# Editing a minibinder against a putative TetR family regulator

The target was a putative TetR family transcriptional regulator from Actinomycetes, possibly a single domain of it: MSVSTSTETSTRARLIDALVVCLGERGFRETTVADIVRVARTSRRAFYQHFEDKQACFVAVLERVHDAMLAAIAAGVDEDADWRSQIGQAVDAYVGSIDAQPAVTLAWIRELPALGQSARPVQLRGMEALITLLVALSDTAAMRKAGISPMSRSTAILIWGGINELTATAVEQGRSVRSIAPAATAACIALVGANIVE

The starting design was an 81-residue minibinder: MNFEDFVISFLEKIFGSPDLAELFLKLLRIFRKKFGGESSEEINKFVSEFIEEFIRNGEDMDEDEFIELFIRVFRRFKKRR

Predicted structure:
Amino acid sequence: MSVSTSTETSTRARLIDALVVCLGERGFRETTVADIVRVARTSRRAFYQHFEDKQACFVAVLERVHDAMLAAIAAGVDEDADWRSQIGQAVDAYVGSIDAQPAVTLAWIRELPALGQSARPVQLRGMEALITLLVALSDTAAMRKAGISPMSRSTAILIWGGINELTATAVEQGRSVRSIAPAATAACIALVGANIVE
Amino acid sequence: MNFEDFVISFLEKIFGSPDLAELFLKLLRIFRKKFGGESSEEINKFVSEFIEEFIRNGEDMDEDEFIELFIRVFRRFKKRR
């Protein structure tokens, strides 16, 4: 029976969903708590039970979208594929996860750093999770069979920085994020393949 | 941390249960075999949609409810194809 679902959890999820809608329509700066609660069909009182302000709600949106992206990448890699195919699958999962709502990903890349010290722990936690995933992606059974050593943290940071910039640039230019996939895949294959010890 | 360990650990965080994380991977493996020839894009859209639906349905989902949600999202995904 879904009625036993926590009302706070359901209301919190609706508030997060509402802000995602608002971000796509007018951006974070122009969105008010009144807008969020109207779209979520709830009250200001319910909003403040879950979030201190709209900035806290924005951080929650970014965390959920980021977690969903990481899950899609992690689940999207076929354990039975060869290592080059696995890299393509990871890139495809990345672009596929952000394609529906690219404005949210752009906000993660461009607006989250601008929120100052209060957002820094979330930014670092998200970056660390992504770097950990990238290093892990170079250490699959297929990678080990091919003689590939796991990438360094520095290489993972370089890859993610490049992918972030490709993504943000594509969105800012009105291009499909999918358009970055060939270049991103080729670059990742080149960098991962440089670690073949043979 | 190797990829296999990362995947289980991360999905456990998302689903709140190691049992649900393992169940998801089993169901996804079956899905991949049944959908043979599906593009990475289509698989990724399905996974993203399922995770979003899981989050909306709350955190106290048992295995039967989880399977039912997986099947419901799967049927919706197939209909749009």
């Amino acid at each position: 029976m879904s009625v036993s679902t926590s009302t706070e959890t359901s209301t919190r999820a609706r508030l997060i969903d509402a802000l995602v809608v608002c971000l796509g329509e007018r951006g974070f700066r122009e969105t008010t708590v009144a807008d969020i609660v109207r779209v979520a069909r709830t009250s200001r009182r319910a909003f403040y039970q879950h979030f201190e302000d709209k900035q806290a709600c924005f951080v929650a949106v970014l965390e959920r979208v980021h977690d969903a992206m990481l899950a899609a990448i992690a689940a999207g890699v076929d354990e039975d594929a060869d290592w080059r195919s696995q890299i393509g699958q990871a890139v495809d999962a990345y672009v596929g996860s952000i394609d529906a709502q690219p404005a949210v990903t752009l906000a993660w890349i461009r607006e989250l750093p601008a929120l100052g010290q209060s957002a820094r722990p979330v930014q670092l936690r998200g970056m660390e999770a992504l770097i950990t995933l990238l290093v892990a992606l170079s250490d699959t059974a297929a990678m080990r069979k091919a003689g590939i050593s796991p990438m360094s943290r520095s290489t993972a940071i370089l890859i993610w920085g490049g992918i972030n910039e490709l993504t943000a640039t594509a969105v800012e230019q009105g291009r499909s994020v999918r358009s970055i996939a060939p270049a991103a895949t080729a670059a990742c294959i080149a960098l991962v393949g440089a670690n073949i010890v043979e | 941390m190797n990829f296999e360990d990362f995947v289980i650990s991360f999905l456990e965080k998302i689903f709140g249960s190691p049992d649900l994380a393992e169940l998801f991977l089993k169901l996804l493996r079956i899905f991949r075999k049944k959908f043979g020839g599906e593009s990475s894009e289509e698989i990724n859209k399905f996974v993203s949609e399922f995770i979003e639906e899981f989050i909306r349905n709350g955190e106290d989902m048992d295995e039967d409810e989880f399977i039912e949600l997986f099947i419901r999202v799967f049927r919706r995904f197939k209909k749009r194809r």

The site centered on an alanine-rich target helix running through R64 to G76, followed by a loop carrying V77, D78, E79 and D80. Binder helix 1 lay between that helix and target T132, L133, A136 and L137. Helix 2 reached the loop, and helix 3 ran along the other side, toward target D92, A93 and R178.

All structures and outcomes here were computed from models of the interface, not measured. Each step was compared with the working design, meaning the best one up to that point.

## Around target E79 and R178

The first step was R29E, in binder helix 2, where the arginine had formed a salt bridge with target E79. Given this charge reversal, the variant was expected to bind about as well as the starting design, and it was not kept. The glutamate found no steady partner, which suggested that the original salt bridge had contributed little.

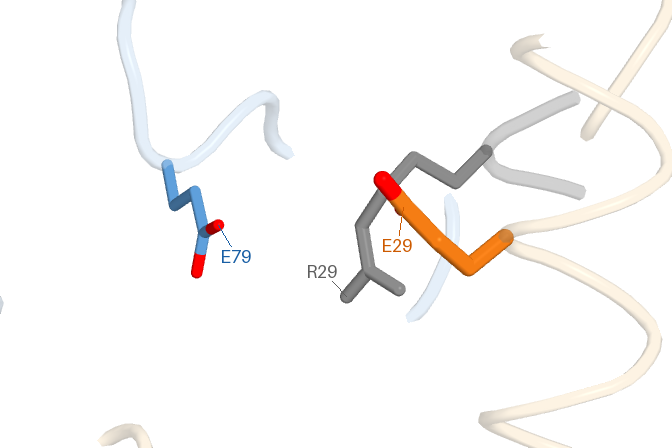
R29E is shown near target E79, with the old side chain in gray, the new one in orange and target residues in blue. The close-ups each come from a single predicted structure, whose polar contacts are dashed; the discussion ignores those that don't recur across predictions.

Next came V7K in helix 1, where the valine had rested against target A74. The predicted effect on binding was favorable, and V7K entered the working design. The lysine still touched A74, while binder S48 and R56 picked up contacts with target S97 and A13, respectively. A positive charge may have suited the nearby acidic loop, but the lysine's own contacts did not explain the gain.

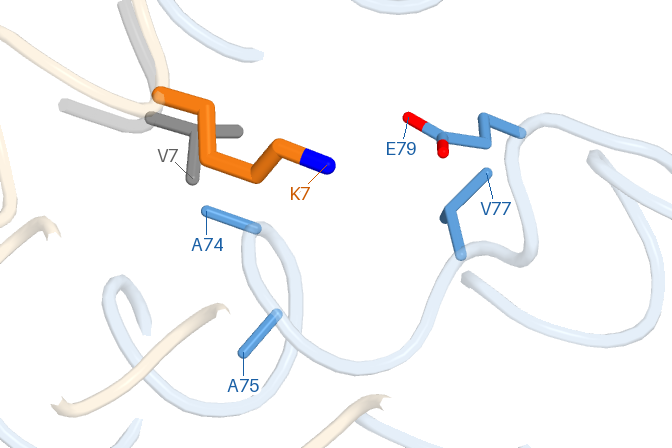
V7K is shown with target A74, A75, V77 and E79.

E41R changed a helix 3 glutamate that had lain against target R178 and formed a salt bridge with it. The prediction flagged little or no change in affinity, so E41 stayed. The new arginine put two positive charges close together at no evident cost, perhaps because water screened them at this edge of the site.

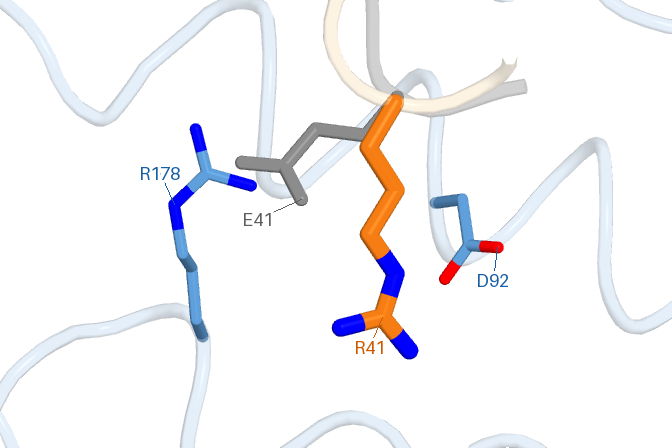
E41R is shown with target D92 and R178.

Back in helix 1, E4R replaced a glutamate that had hydrogen-bonded to the backbone of target A141 and paired with target R144. With this edit, the variant was expected to bind better than the working design, and it was carried forward. The backbone of R4 now hydrogen-bonded to target E79. Binder F3 and K7 also reached E79, and K7 bonded to the backbone of target V77. Meanwhile, F3 let go of target A74 and D139, and binder F6 of target L133. The likely benefit was that a more positive helix 1 settled against the acidic loop.

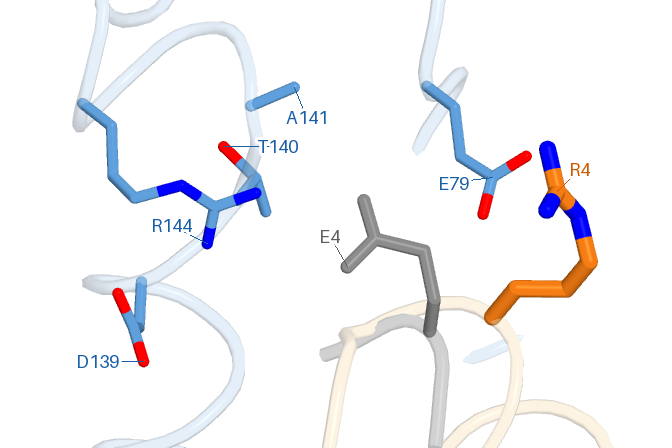
E4R is shown with target E79, A141 and R144.

## Along the target's alanine-rich helix

N44Q lengthened a helix 3 side chain that had bonded to the backbone of target D92 and touched A93. Its computed effect on binding was favorable, and it joined the working design. The glutamine hydrogen-bonded to the backbone of target G76 and fitted against G76, D92 and A93. Binder L11 also gained target A75, while binder S40 lost its packing against D92. The extra methylene probably let the amide span the two target helices and reach backbone left accessible by glycine.

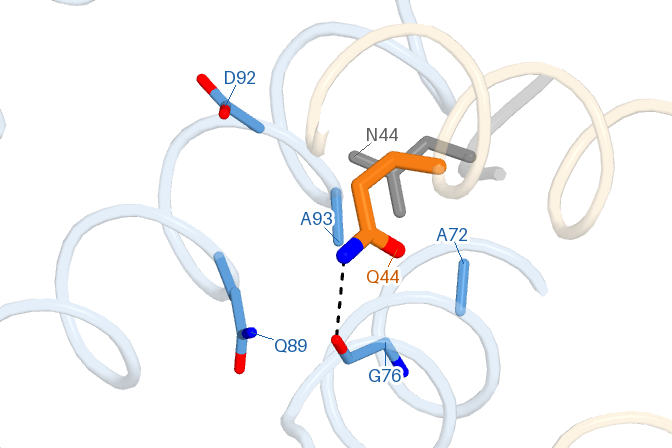
N44Q is shown with target G76, D92 and A93.

The next step paired F6W in helix 1 with I51Y in helix 3. F6 had touched target T132 and A136, and I51 had covered target A68, A71 and A72. The pair was flagged for a predicted loss of affinity and was dropped. The binder shifted, placing W6 against target A74, L133 and A136, and Y51 against target D67 and A68. Binder F3 made backbone hydrogen bonds to target A136 and D139, but R4 and K7 lost their links to the target loop. Larger rings may have displaced the helices, although neither edit could be blamed alone.

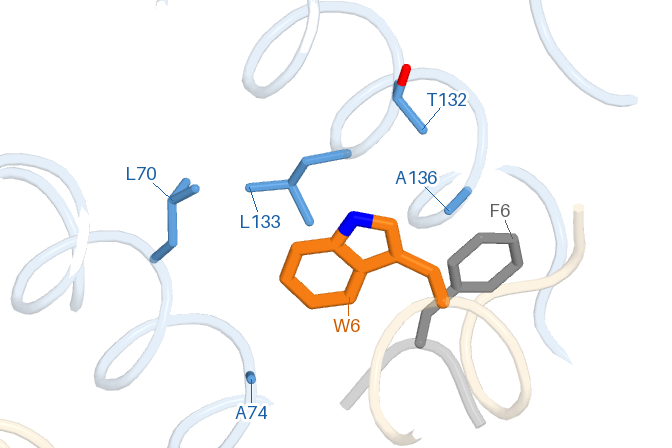
F6W is shown with target A74, T132, L133 and A136.

I14M replaced a helix 1 isoleucine that had sat against target D67 and A71. Given this edit, the variant was expected to fall far short of the working design in binding, so I14 stayed. The methionine kept only A71. Again R4 and K7 lost their loop contacts, while F3 and F6 regained those given up with E4R. The branched, stiffer isoleucine may have held the whole helix in position in a way that flexible methionine could not.

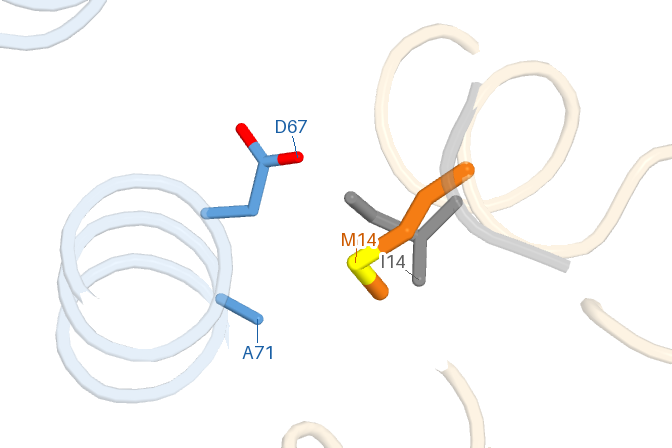
I14M is shown with target D67 and A71, with the old binder laid onto the new pose.

K7Y and L28V came together. K7 had touched target A74 and E79 and bonded to the V77 backbone, while L28, in helix 2, had leaned on target A75. The predicted effect on binding was strongly detrimental, and both edits were discarded. The binder could no longer be placed reliably, leaving no new contacts to interpret. A ring crowding the loop or a valine too short to reach A75 could each have contributed.

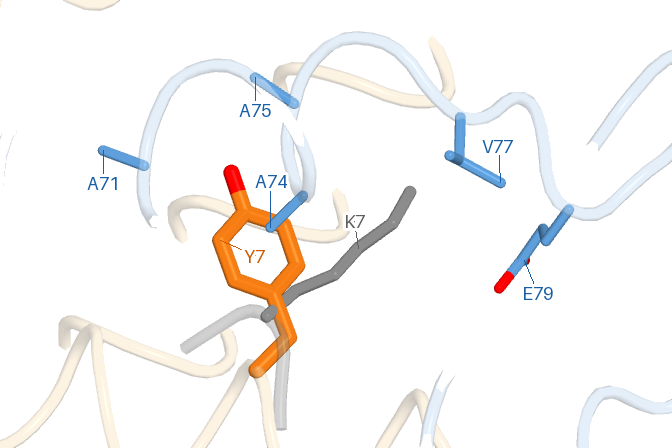
K7Y is shown with target A74, V77 and E79.

Another step combined L11M in helix 1 with R32F in helix 2. L11 had covered target A71 and A75, and R32 had bonded to the backbone of target G76 while lying against D78. The prediction flagged a large loss of affinity, and the working design stood. In a shifted pose, M11 kept only A71, F32 had no lasting contact, and R4 and K7 lost their hold on the loop. Phenylalanine could not replace arginine's hydrogen bond, a plausible cause, but the methionine may have mattered too.

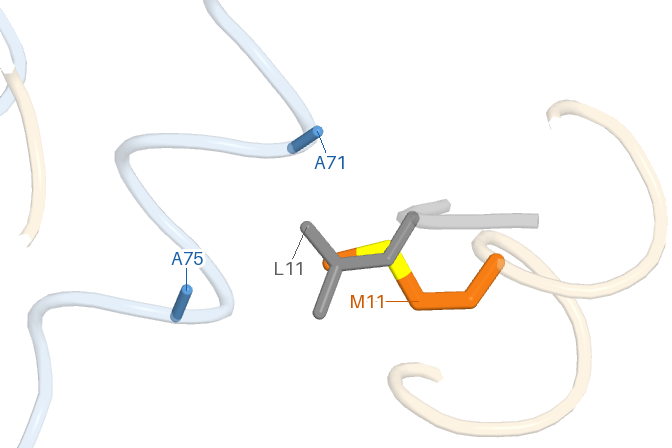
L11M is shown with target A71 and A75.

N2T and V47I followed. N2, ahead of helix 1, had made no consistent target contact, and V47, in helix 3, had touched target A72. With both edits, the variant was expected to surpass the working design in binding, and it took over that role. I47 reached target A75 as well as A72, T2 stayed free of the target, and R4 lost its backbone hydrogen bond to E79. An added methyl group filling space over the alanines was the simplest explanation, though an indirect contribution from T2 could not be excluded.

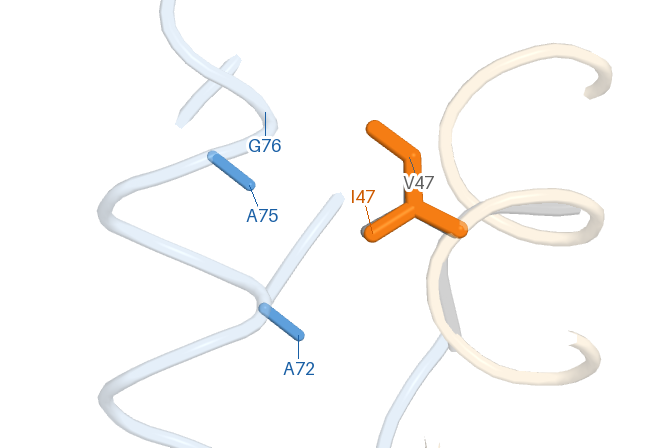
V47I is shown with target A72, A75 and G76.

## Helix 3 beside target R178

K45D reversed the charge of a lysine that had sat near the similarly positive target R178. The modelled effect on binding was about neutral, and K45 was retained. The aspartate did form a salt bridge with R178. Together with E41R, this suggested that charge pairing there counted for little, possibly because the attraction only repaid the cost of shedding water.

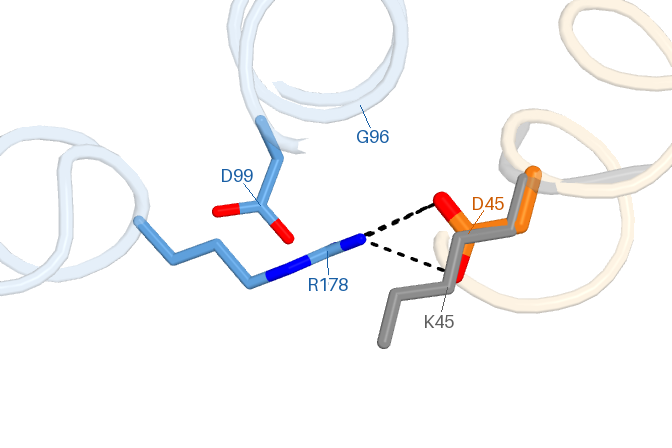
K45D is shown with target G96, D99 and R178.

## The binding face of helix 1

F10N was tried with the helix 3 edit I55Y. F10 had nestled among target L70, A74 and L133, and I55 had touched target R64. This pair drew a flag for lower predicted affinity and was set aside. N10 contacted target A71 and A74 but neither leucine. Y55 kept R64 and added a hydrogen bond to its backbone, while binder K13 lost its packing against target D67. Taking an aromatic ring off a hydrophobic patch was the likeliest cost, though it was not tested alone.

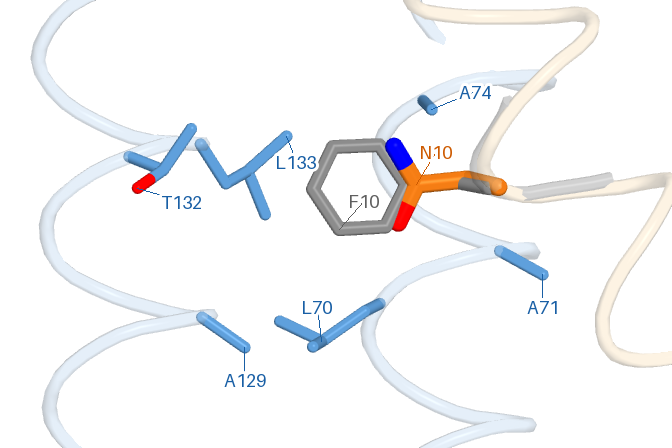
F10N is shown with target L70, A71, A74 and L133.

F10N then appeared with F3Y, which changed a ring surrounded by target V77, E79, A136, L137 and T140. Given these edits, the variant was expected to bind less well than the working design, and neither was kept. Y3 held the same neighbors and added a hydrogen bond to the backbone of target A74, whereas N10 only grazed target L70, A71 and A74. Both setbacks shared F10N, strengthening the suspicion against it, but the effect of F3Y alone remained unknown.

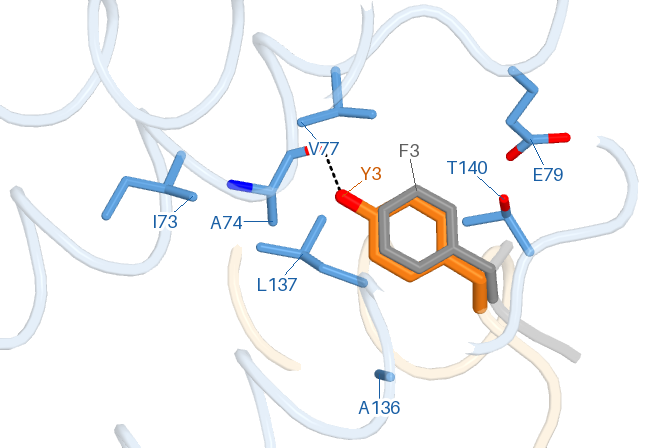
F3Y is shown with target A74, V77, E79, A136, L137 and T140.

L11A shortened the leucine that had covered target A71 and A75. Its predicted effect on binding was detrimental, so L11 stayed. The alanine scarcely reached A71, and binder I14 lost that contact. Binder F10 gained A71, and F24 and L25 gained A75, apparently without making up the difference. With such small side chains on the target, the binder probably had to supply the bulk.

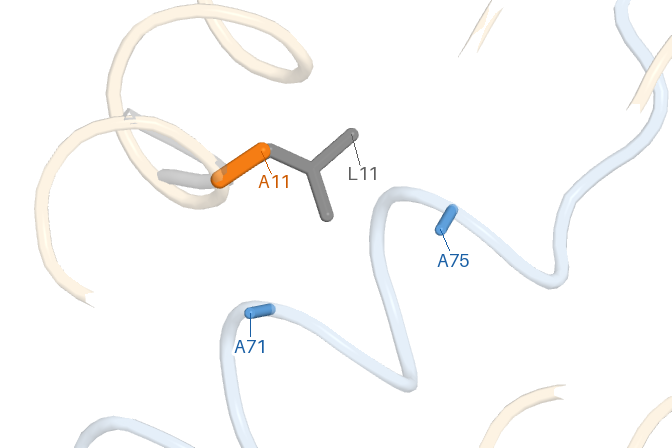
L11A is shown with target A71 and A75.

K7W replaced a lysine that by then had touched target A74, A75 and E79, bonded to the V77 backbone and formed a salt bridge with E79. The prediction flagged a large drop in affinity, and K7 was retained. No dependable binding arrangement emerged, echoing the step containing K7Y, but this time from a single edit. Since valine had been accommodated here, lost charge alone seemed an insufficient reason, and the bulky ring probably did not fit.

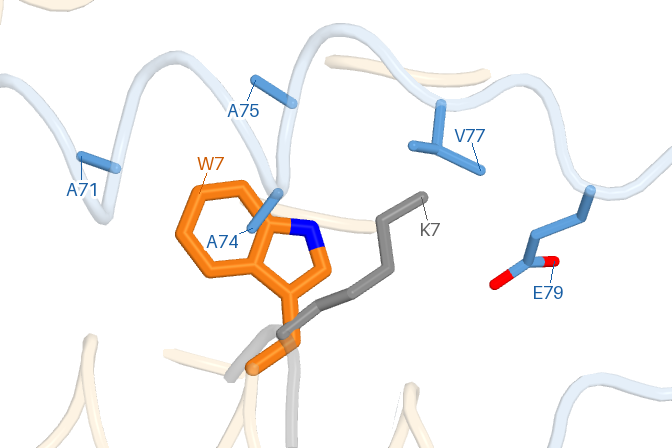
K7W is shown with target A74, A75, V77 and E79.

## What this target wanted from a binder

The best design carried N2T, E4R, V7K, N44Q and V47I. It had a confidently modelled interface and was predicted to bind far better than the start.

Its sequence was: MTFRDFKISFLEKIFGSPDLAELFLKLLRIFRKKFGGESSEEIQKFISEFIEEFIRNGEDMDEDEFIELFIRVFRRFKKRR

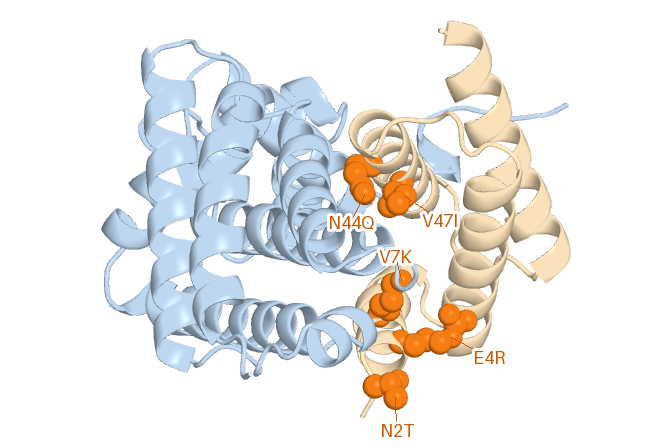
The whole final complex is shown with the target in pale blue, the binder in pale orange and the side chains that differ from the start as orange spheres.

The predictions favored branched aliphatic side chains over the target's alanine-rich helix, most clearly binder L11 and I14, with I47 and I51 supported only by paired edits. Beside them, binder F3, F6 and F10 covered the hydrophobic patch around target L70, L133, A136 and L137. At the acidic loop, the preference was for long, positive side chains at binder positions 4 and 7. The backbone of target G76 took hydrogen bonds from binder R32 and from position 44, where glutamine was favored over asparagine.

The predictions argued against tryptophan at binder position 7, alanine at 11 and methionine at 14. Less directly, they discouraged tyrosine at 7, a small polar residue at 10, phenylalanine at 32, and larger aromatics at 6 and 51 together. Charge reversals at 29, 41 and 45 made little difference. Overall, they favored a close hydrophobic fit and a helix 1 seated against the acidic loop over extra salt bridges at the rim.